# Designing a nanobody against a Sel1 repeat-containing protein

Our target was a Sel1 repeat-containing protein from Gammaproteobacteria.

Target sequence: MARESDEEKVRLLEADAQEGEPRAQRHLANRYLRGRGLPTDPAQAAYWMRQAAEQGLAPAQRSYGEFLEQGIGLDPDPDAARGWYAAAAKQGDPVARRHLHRLEHSED

Starting nanobody, numbered sequentially rather than by an antibody scheme: QVQLVESGGGLVQAGGSLRLSCAASESLSSIVLVGWFRQAPGPEREFVATIFIRNGITYYRNSVKGRFTISRDNAKNTVYLQMNNMKPEDTAVYYCAALVFPSGDDDDYYLYWGQGTQVTVSS

Folding the sequences together gives this model.
Amino acid sequence: MARESDEEKVRLLEADAQEGEPRAQRHLANRYLRGRGLPTDPAQAAYWMRQAAEQGLAPAQRSYGEFLEQGIGLDPDPDAARGWYAAAAKQGDPVARRHLHRLEHSED
Amino acid sequence: QVQLVESGGGLVQAGGSLRLSCAASESLSSIVLVGWFRQAPGPEREFVATIFIRNGITYYRNSVKGRFTISRDNAKNTVYLQMNNMKPEDTAVYYCAALVFPSGDDDDYYLYWGQGTQVTVSS
Repeated sequence: MARESDEEKVRLLEADAQEGEPRAQRHLANRYLRGRGLPTDPAQAAYWMRQAAEQGLAPAQRSYGEFLEQGIGLDPDPDAARGWYAAAAKQGDPVARRHLHRLEHSED
Repeated sequence: QVQLVESGGGLVQAGGSLRLSCAASESLSSIVLVGWFRQAPGPEREFVATIFIRNGITYYRNSVKGRFTISRDNAKNTVYLQMNNMKPEDTAVYYCAALVFPSGDDDDYYLYWGQGTQVTVSS
């Protein structure tokens, strides 16, 4: 298959994300954050990342925690971020484990 | 790899002002946003402010809204945090962080952190 343009890749991601595919939801969220193939939209990034995170995709849980901690597309909520990091860390996500350790210790 | 260097910290009296700088080691076409975070003595590093590099949209922690302003100078690869009407509760080590997409079709990102700069607000 020939390589698709950024816009065509977004159309394919949107279709898969609407059907509930969690990796597509995460990629679509990152596309909204990056502004590649569509304009930057942090609120849409947060929405789609949450959908993927709620389905248990560990990288999405970690990223959604980062969005909550940094106020990306939503009001900052560091307590909720800690919960999402814990879920991702339980699945072995090493970045989430480092975040959780940082948030639960006064000095690293 | 992006290096971030914070500067501008120091001692200030309550009600005073400081401006922090976060200088990136090089221009990156993939930098999406830069955030400021702070860590007081205690367990948590908390969000302060974020700026999206491409479009200039900003977000603030509620407790600093109206007192702090985040801005950017793309020509100098530097993000600033102007802190006005400072309070003792603003005392912390301030860190900047950059969210970067490394390249290609990979839609995963990384966070890079500076080493921090101490801000102390005395009464």

All structures and changes in binding were predicted by computation, and none was confirmed by measurement.

## L99R

We begin with L99R, in the binder's CDR3, where leucine rested against target L33. The variant was predicted to engage the target far less strongly than the baseline, our starting design. No reliable pose emerged, probably because a long, charged side chain suited this hydrophobic contact poorly.

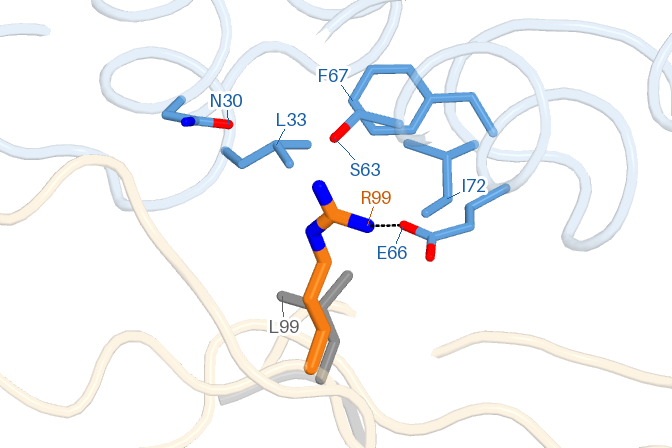
L99R near target L33 and I72, with the old side chain gray, the new one orange and target residues blue. The close-ups each come from a single predicted structure, whose polar contacts are dashed; the discussion ignores those that don't recur across predictions.

## S30G/L33I/S103V/Y109G

Binder S30 and S103 had no steady contacts, while binder L33 touched target I72. In CDR3, Y109 lay against target N30, L33, S63, E66 and F67, hydrogen-bonding to S63 and E66. In summary, this step was a predicted setback. Isoleucine kept the I72 contact, but G109 offered only a backbone hydrogen bond to target R62. Losing the tyrosine was the likeliest cause, though these mutations were not separated.

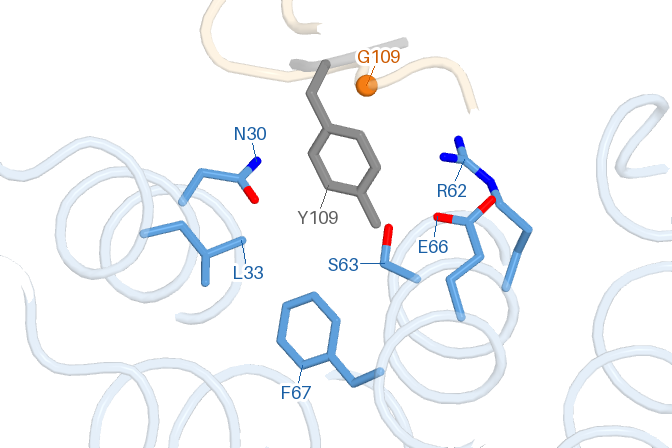
Y109G beside target R62, S63, E66 and F67.

## Y109F

Now consider Y109F alone, which removed just the hydroxyl that bonded to target S63 and E66. With this mutation, the nanobody was expected to bind far more loosely. The ring still touched target L33, S63 and F67, but the hydrogen bonds were gone, suggesting that a ring alone could not satisfy this partly polar site.

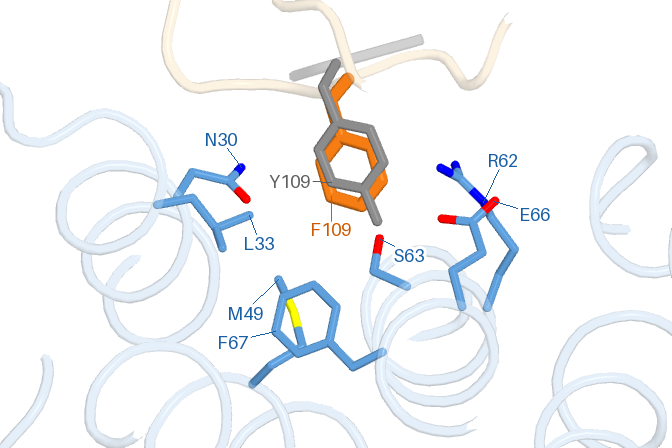
Y109F among target L33, S63, E66 and F67.

## Y109H

Histidine put a smaller, polar ring where tyrosine had reached target S63, E66 and F67. In the Y109H variant, the binder's modeled hold was weaker. Notice that histidine kept the hydrogen bonds and the F67 contact, but no longer touched target N30 or L33. Size and fit apparently mattered too.

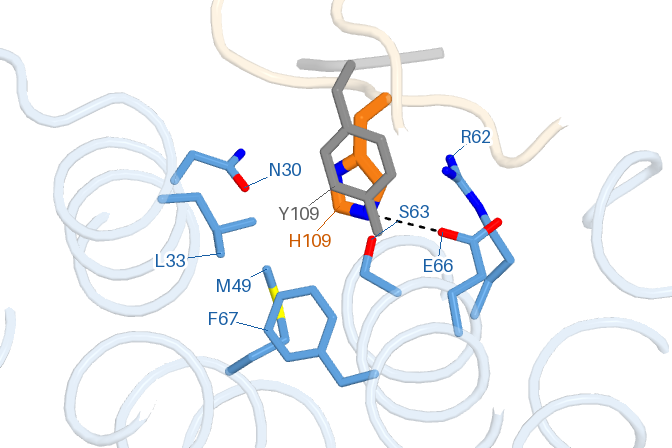
Y109H with target N30, S63, E66 and F67.

## Y109N

This step exchanged the same tyrosine, with its bonds to target S63 and E66, for a short amide. We modeled Y109N, and it appeared to impair binding. Asparagine hydrogen-bonded to target N30 and, through its backbone, to R62, but was probably too short to fill the tyrosine's place. The baseline remained the starting design.

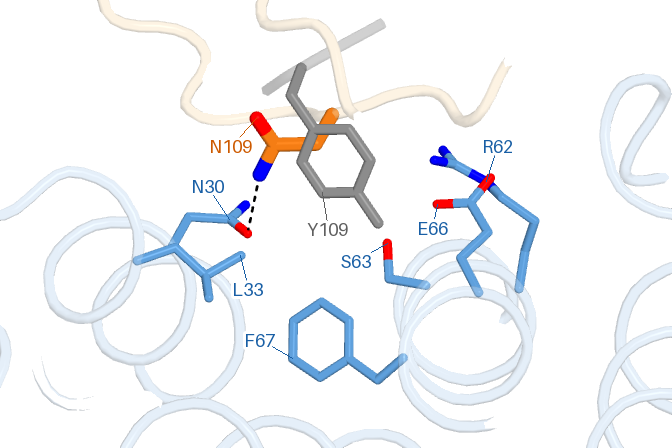
Y109N near target N30, R62, S63 and E66.

## F52Y

Over in CDR2, F52Y added a hydroxyl to a ring that contacted target L33, T40 and P42. Against the baseline, predicted binding was stronger, and this became our new baseline.

Tyrosine kept T40 and P42 but showed no new hydrogen bond, so its own contacts did not explain the gain. Farther away, binder D106 acquired salt bridges to target R31 and R34, while binder D105 lost its bridge to R36. That rearrangement may have contributed.

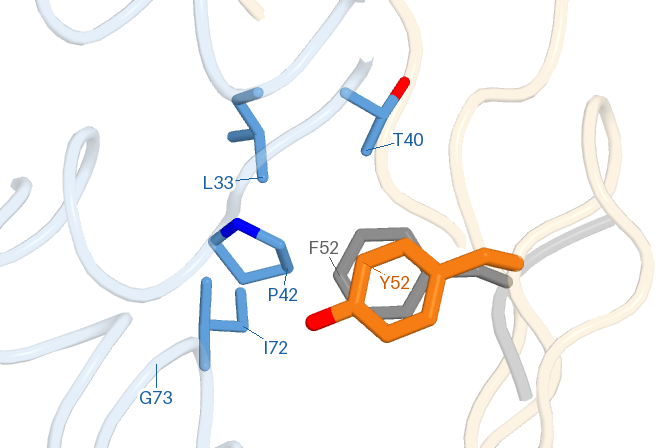
F52Y beside target L33, T40 and P42.

## D105E

D105E lengthened a CDR3 acid that now only grazed target R34. The variant was predicted to engage the target about as strongly as the baseline, and was not kept. Glutamate also only brushed R34, so the extra reach seemed to add nothing.

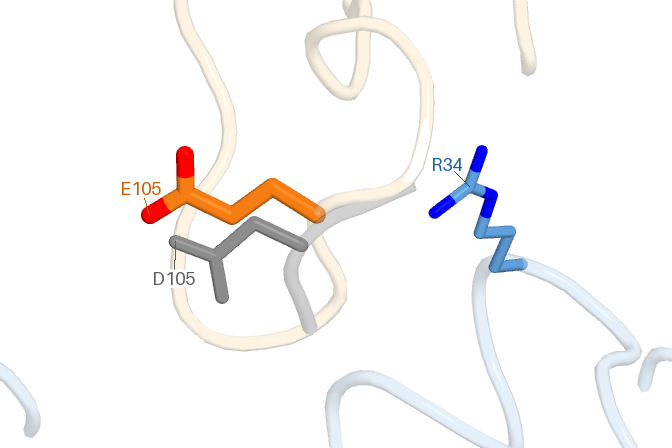
D105E next to target R34.

## Y109L

In the F52Y baseline, binder Y109 still bonded to target S63 and E66 and leaned on F67. The computed verdict on Y109L was a large setback, with no dependable pose. Leucine presumably could replace neither the flat ring nor its polar tip.

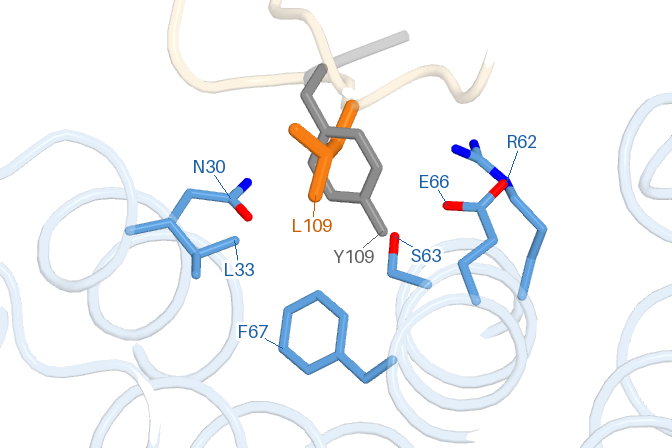
Y109L with target S63, E66 and F67.

## F101H/D105Y/D108Y/Y109S

These mutations all fell in CDR3. Binder F101 touched target N30 and R34, D105 skimmed R34, D108 formed salt bridges with R26 and R62, and Y109 occupied its usual site. With this set in place, the nanobody was predicted to bind far more loosely.

The pose shifted. H101 retained R34, while Y105 and S109 found no steady partners. Y108 bonded to target N30 and lay against L33, M49, S63 and F67. So a neighboring tyrosine took over part of Y109's site, evidently without making up for the combined losses.

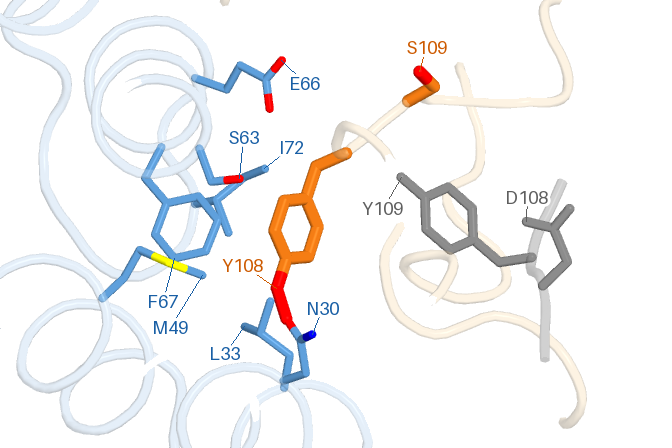
D108Y/Y109S near target N30, M49, S63 and F67, with the old binder laid onto the new pose.

## R54S/N55S/D106K/Y109Q

In CDR2, binder R54 bonded to the backbone of target G35, and N55 glanced off T40. In CDR3, D106 paired with target R31, R34 and R36, while Y109 bonded to S63 and E66. This variant's predicted hold was far weaker, and its placement was uncertain. A lysine facing arginines and the missing tyrosine were both plausible causes.

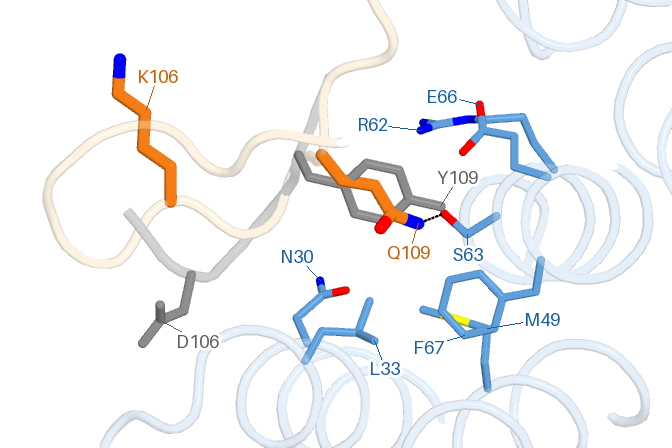
Y109Q/D106K, shown with target N30, R62, S63, E66 and F67.

## Y52L/A97D/F101E/D106G

Here binder Y52 covered target T40 and P42, A97 hardly reached Q70, F101 met N30 and R34, and D106 faced the arginines. When modeled, the combination appeared to impair binding severely, leaving no trustworthy pose. Removing aromatic surface and the D106 salt bridges probably hurt, but we could not apportion the loss.

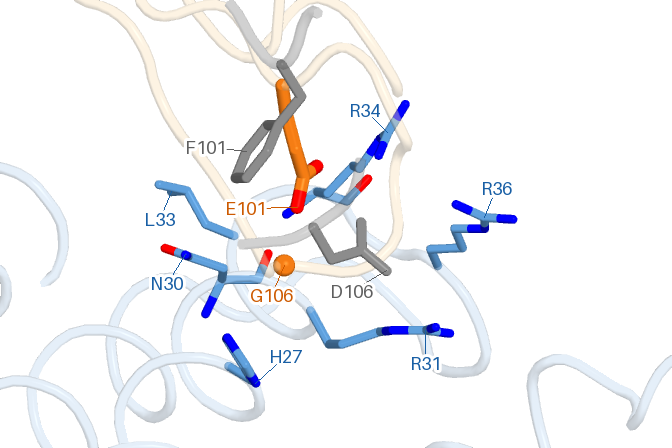
D106G/F101E near target N30, R31, R34 and R36, with the variant laid onto the earlier design's pose.

## Y109P

Next, proline replaced the tyrosine that contacted target S63, E66 and F67. Relative to the baseline, Y109P was computed to be far weaker. No convincing pose was found. Proline lacked the reach and the hydroxyl, and may also have distorted the loop.

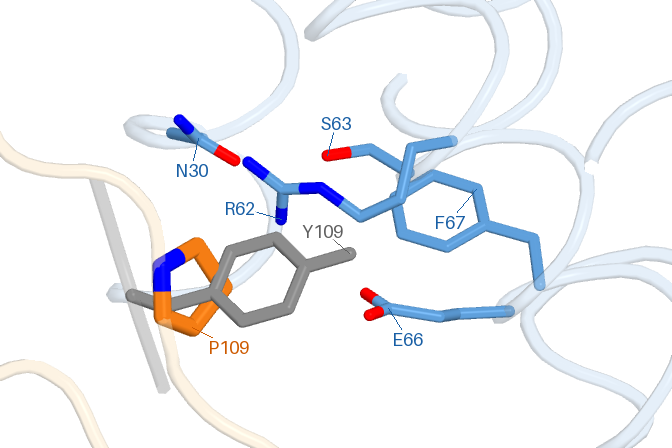
Y109P beside target R62, S63, E66 and F67.

## L111P

Near the end of CDR3, binder L111 sat against target E66 and Q70. The L111P variant was predicted to engage the target much less strongly. Proline kept E66 but lost Q70, and binder L99 came away from target L33, hinting at a disturbance across the loop. We stayed with the F52Y baseline.

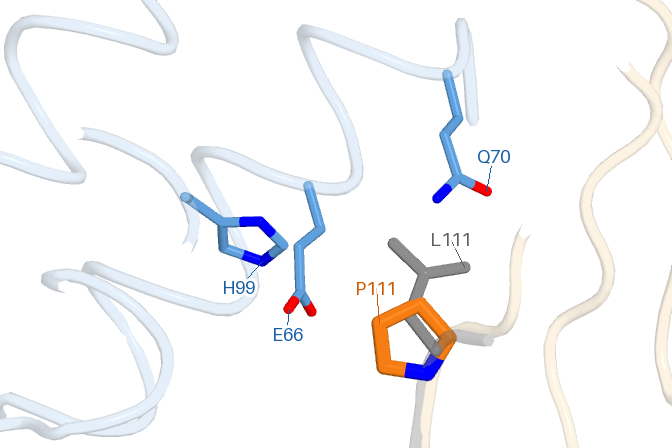
L111P with target E66, Q70 and H99.

## V32T/R54K/I57L/D105S

This step spanned all the binding loops. Binder V32, in CDR1, touched target L33 and R34, and R54 bonded to the G35 backbone. I57, in CDR2, had no steady partner, and D105 had little contact with R34. The predicted result was an improvement, and the whole set entered the baseline.

T32 retained target L33, and K54 preserved the G35 bond. L57 now reached target P42, while the backbone of S105 bonded to R34. Those additions might explain the gain, but no single mutation could take the credit.

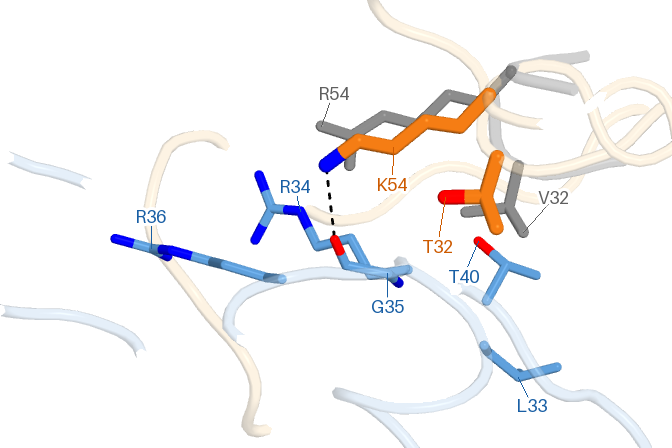
R54K/V32T alongside target L33, R34, G35 and R36.

## F101L

In that baseline, the ring of binder F101 lay across target N30, L33 and R34. With F101L, the nanobody was expected to bind much more loosely, and the model could not place it reliably. Leucine was still hydrophobic, so the broad aromatic face was probably what this surface needed.

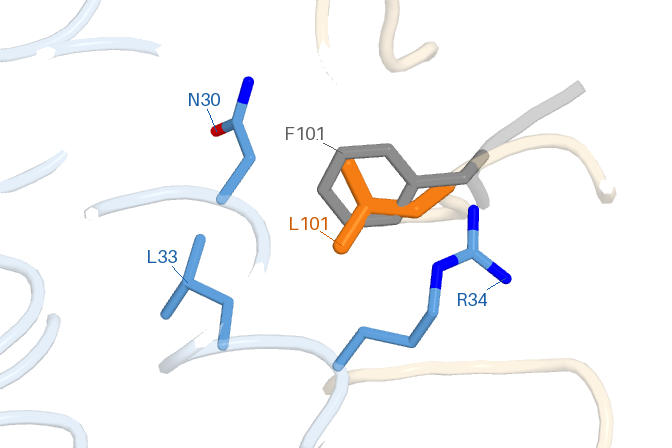
F101L by target N30, L33 and R34.

## K54R/L57R/Y110T/L111R

Binder K54 bonded to target G35, L57 touched P42, Y110 had no steady contact, and L111 met E66 and Q70. In this variant, the modeled hold was far weaker.

R54 kept its bond but sat close to the similarly charged target R36. R57 lost P42, T110 remained unengaged, and R111 kept only E66. Charge repulsion and lost leucine contacts may both have contributed.

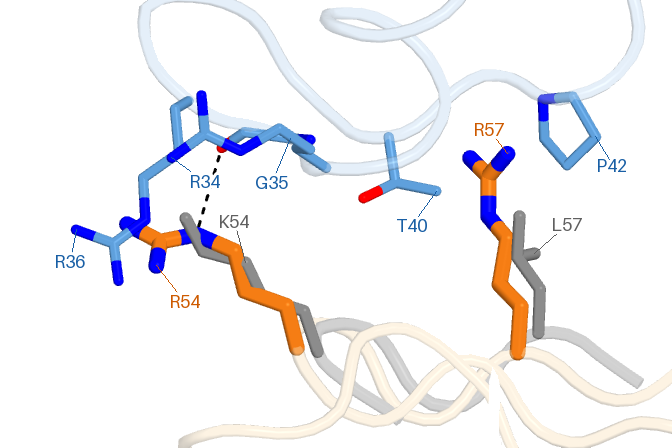
K54R/L57R near target G35, R36, T40 and P42.

## Y109M

Y109M put a flexible, nonpolar chain in place of the tyrosine bonded to target S63 and E66. In the model, it appeared to impair binding greatly. Methionine touched S63 and F67 without those bonds, and binder D108 lost its salt bridge to target R62. As with phenylalanine, nonpolar contact alone seemed insufficient.

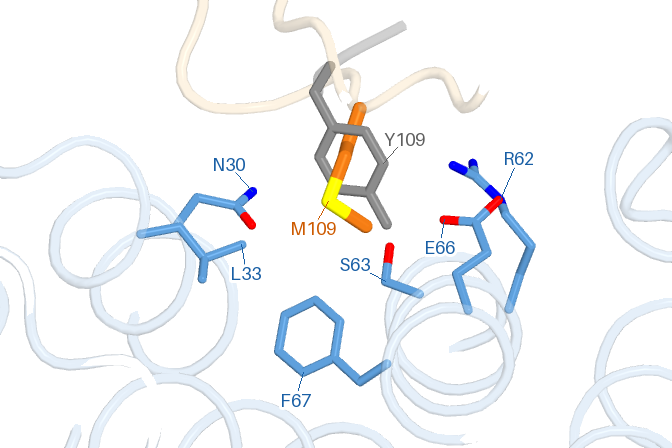
Y109M among target R62, S63, E66 and F67.

## Y52F/K54R/S105D/L111Y

This step restored the starting residues at binder positions 52, 54 and 105, which contacted target T40 and P42, G35, and R34, respectively. It also enlarged L111, beside target E66 and Q70. Compared with the baseline, predicted binding was weaker.

The restored residues kept those contacts, and F52 regained target L33. Y111 hydrogen-bonded to Q70 but lost E66. These modest differences did not clearly explain the decline.

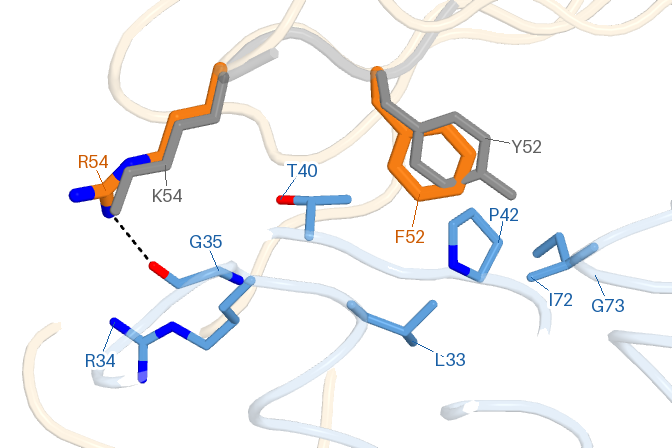
Y52F/K54R with target L33, G35, T40 and P42.

## What this target wants from a binder

The best design carried V32T/F52Y/R54K/I57L/D105S. It was predicted to bind far better than the start, with a confidently modeled interface.

Final sequence: QVQLVESGGGLVQAGGSLRLSCAASESLSSITLVGWFRQAPGPEREFVATIYIKNGLTYYRNSVKGRFTISRDNAKNTVYLQMNNMKPEDTAVYYCAALVFPSGSDDDYYLYWGQGTQVTVSS

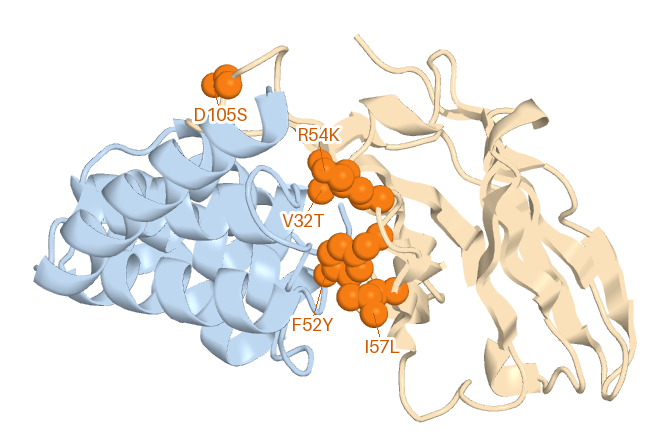
The whole final complex, with the target pale blue, the binder pale orange and side chains that differ from the start as orange spheres.

So what did the predictions favor? Above all, tyrosine at binder position 109, with its ring against target F67 and its hydroxyl toward S63 and E66. Every replacement fared worse, and among single mutations the nonpolar ones cost most. Around it, the models favored aromatic F101 across target N30, L33 and R34, L99 against target L33, and L111 against E66 and Q70.

The target's arginines were met by acids, with binder D106 facing R31 and R34 and D108 facing R62, although those positions were changed only in combinations. In CDR2, tyrosine was preferred to phenylalanine at 52, over target T40 and P42. Binder T32, K54, L57 and S105 were supported only as a group.

The predictions argued against arginine at binder position 99, leucine at 101 and proline at 109 or 111. More tentatively, they discouraged adding positive charge near the target's arginine-rich patch.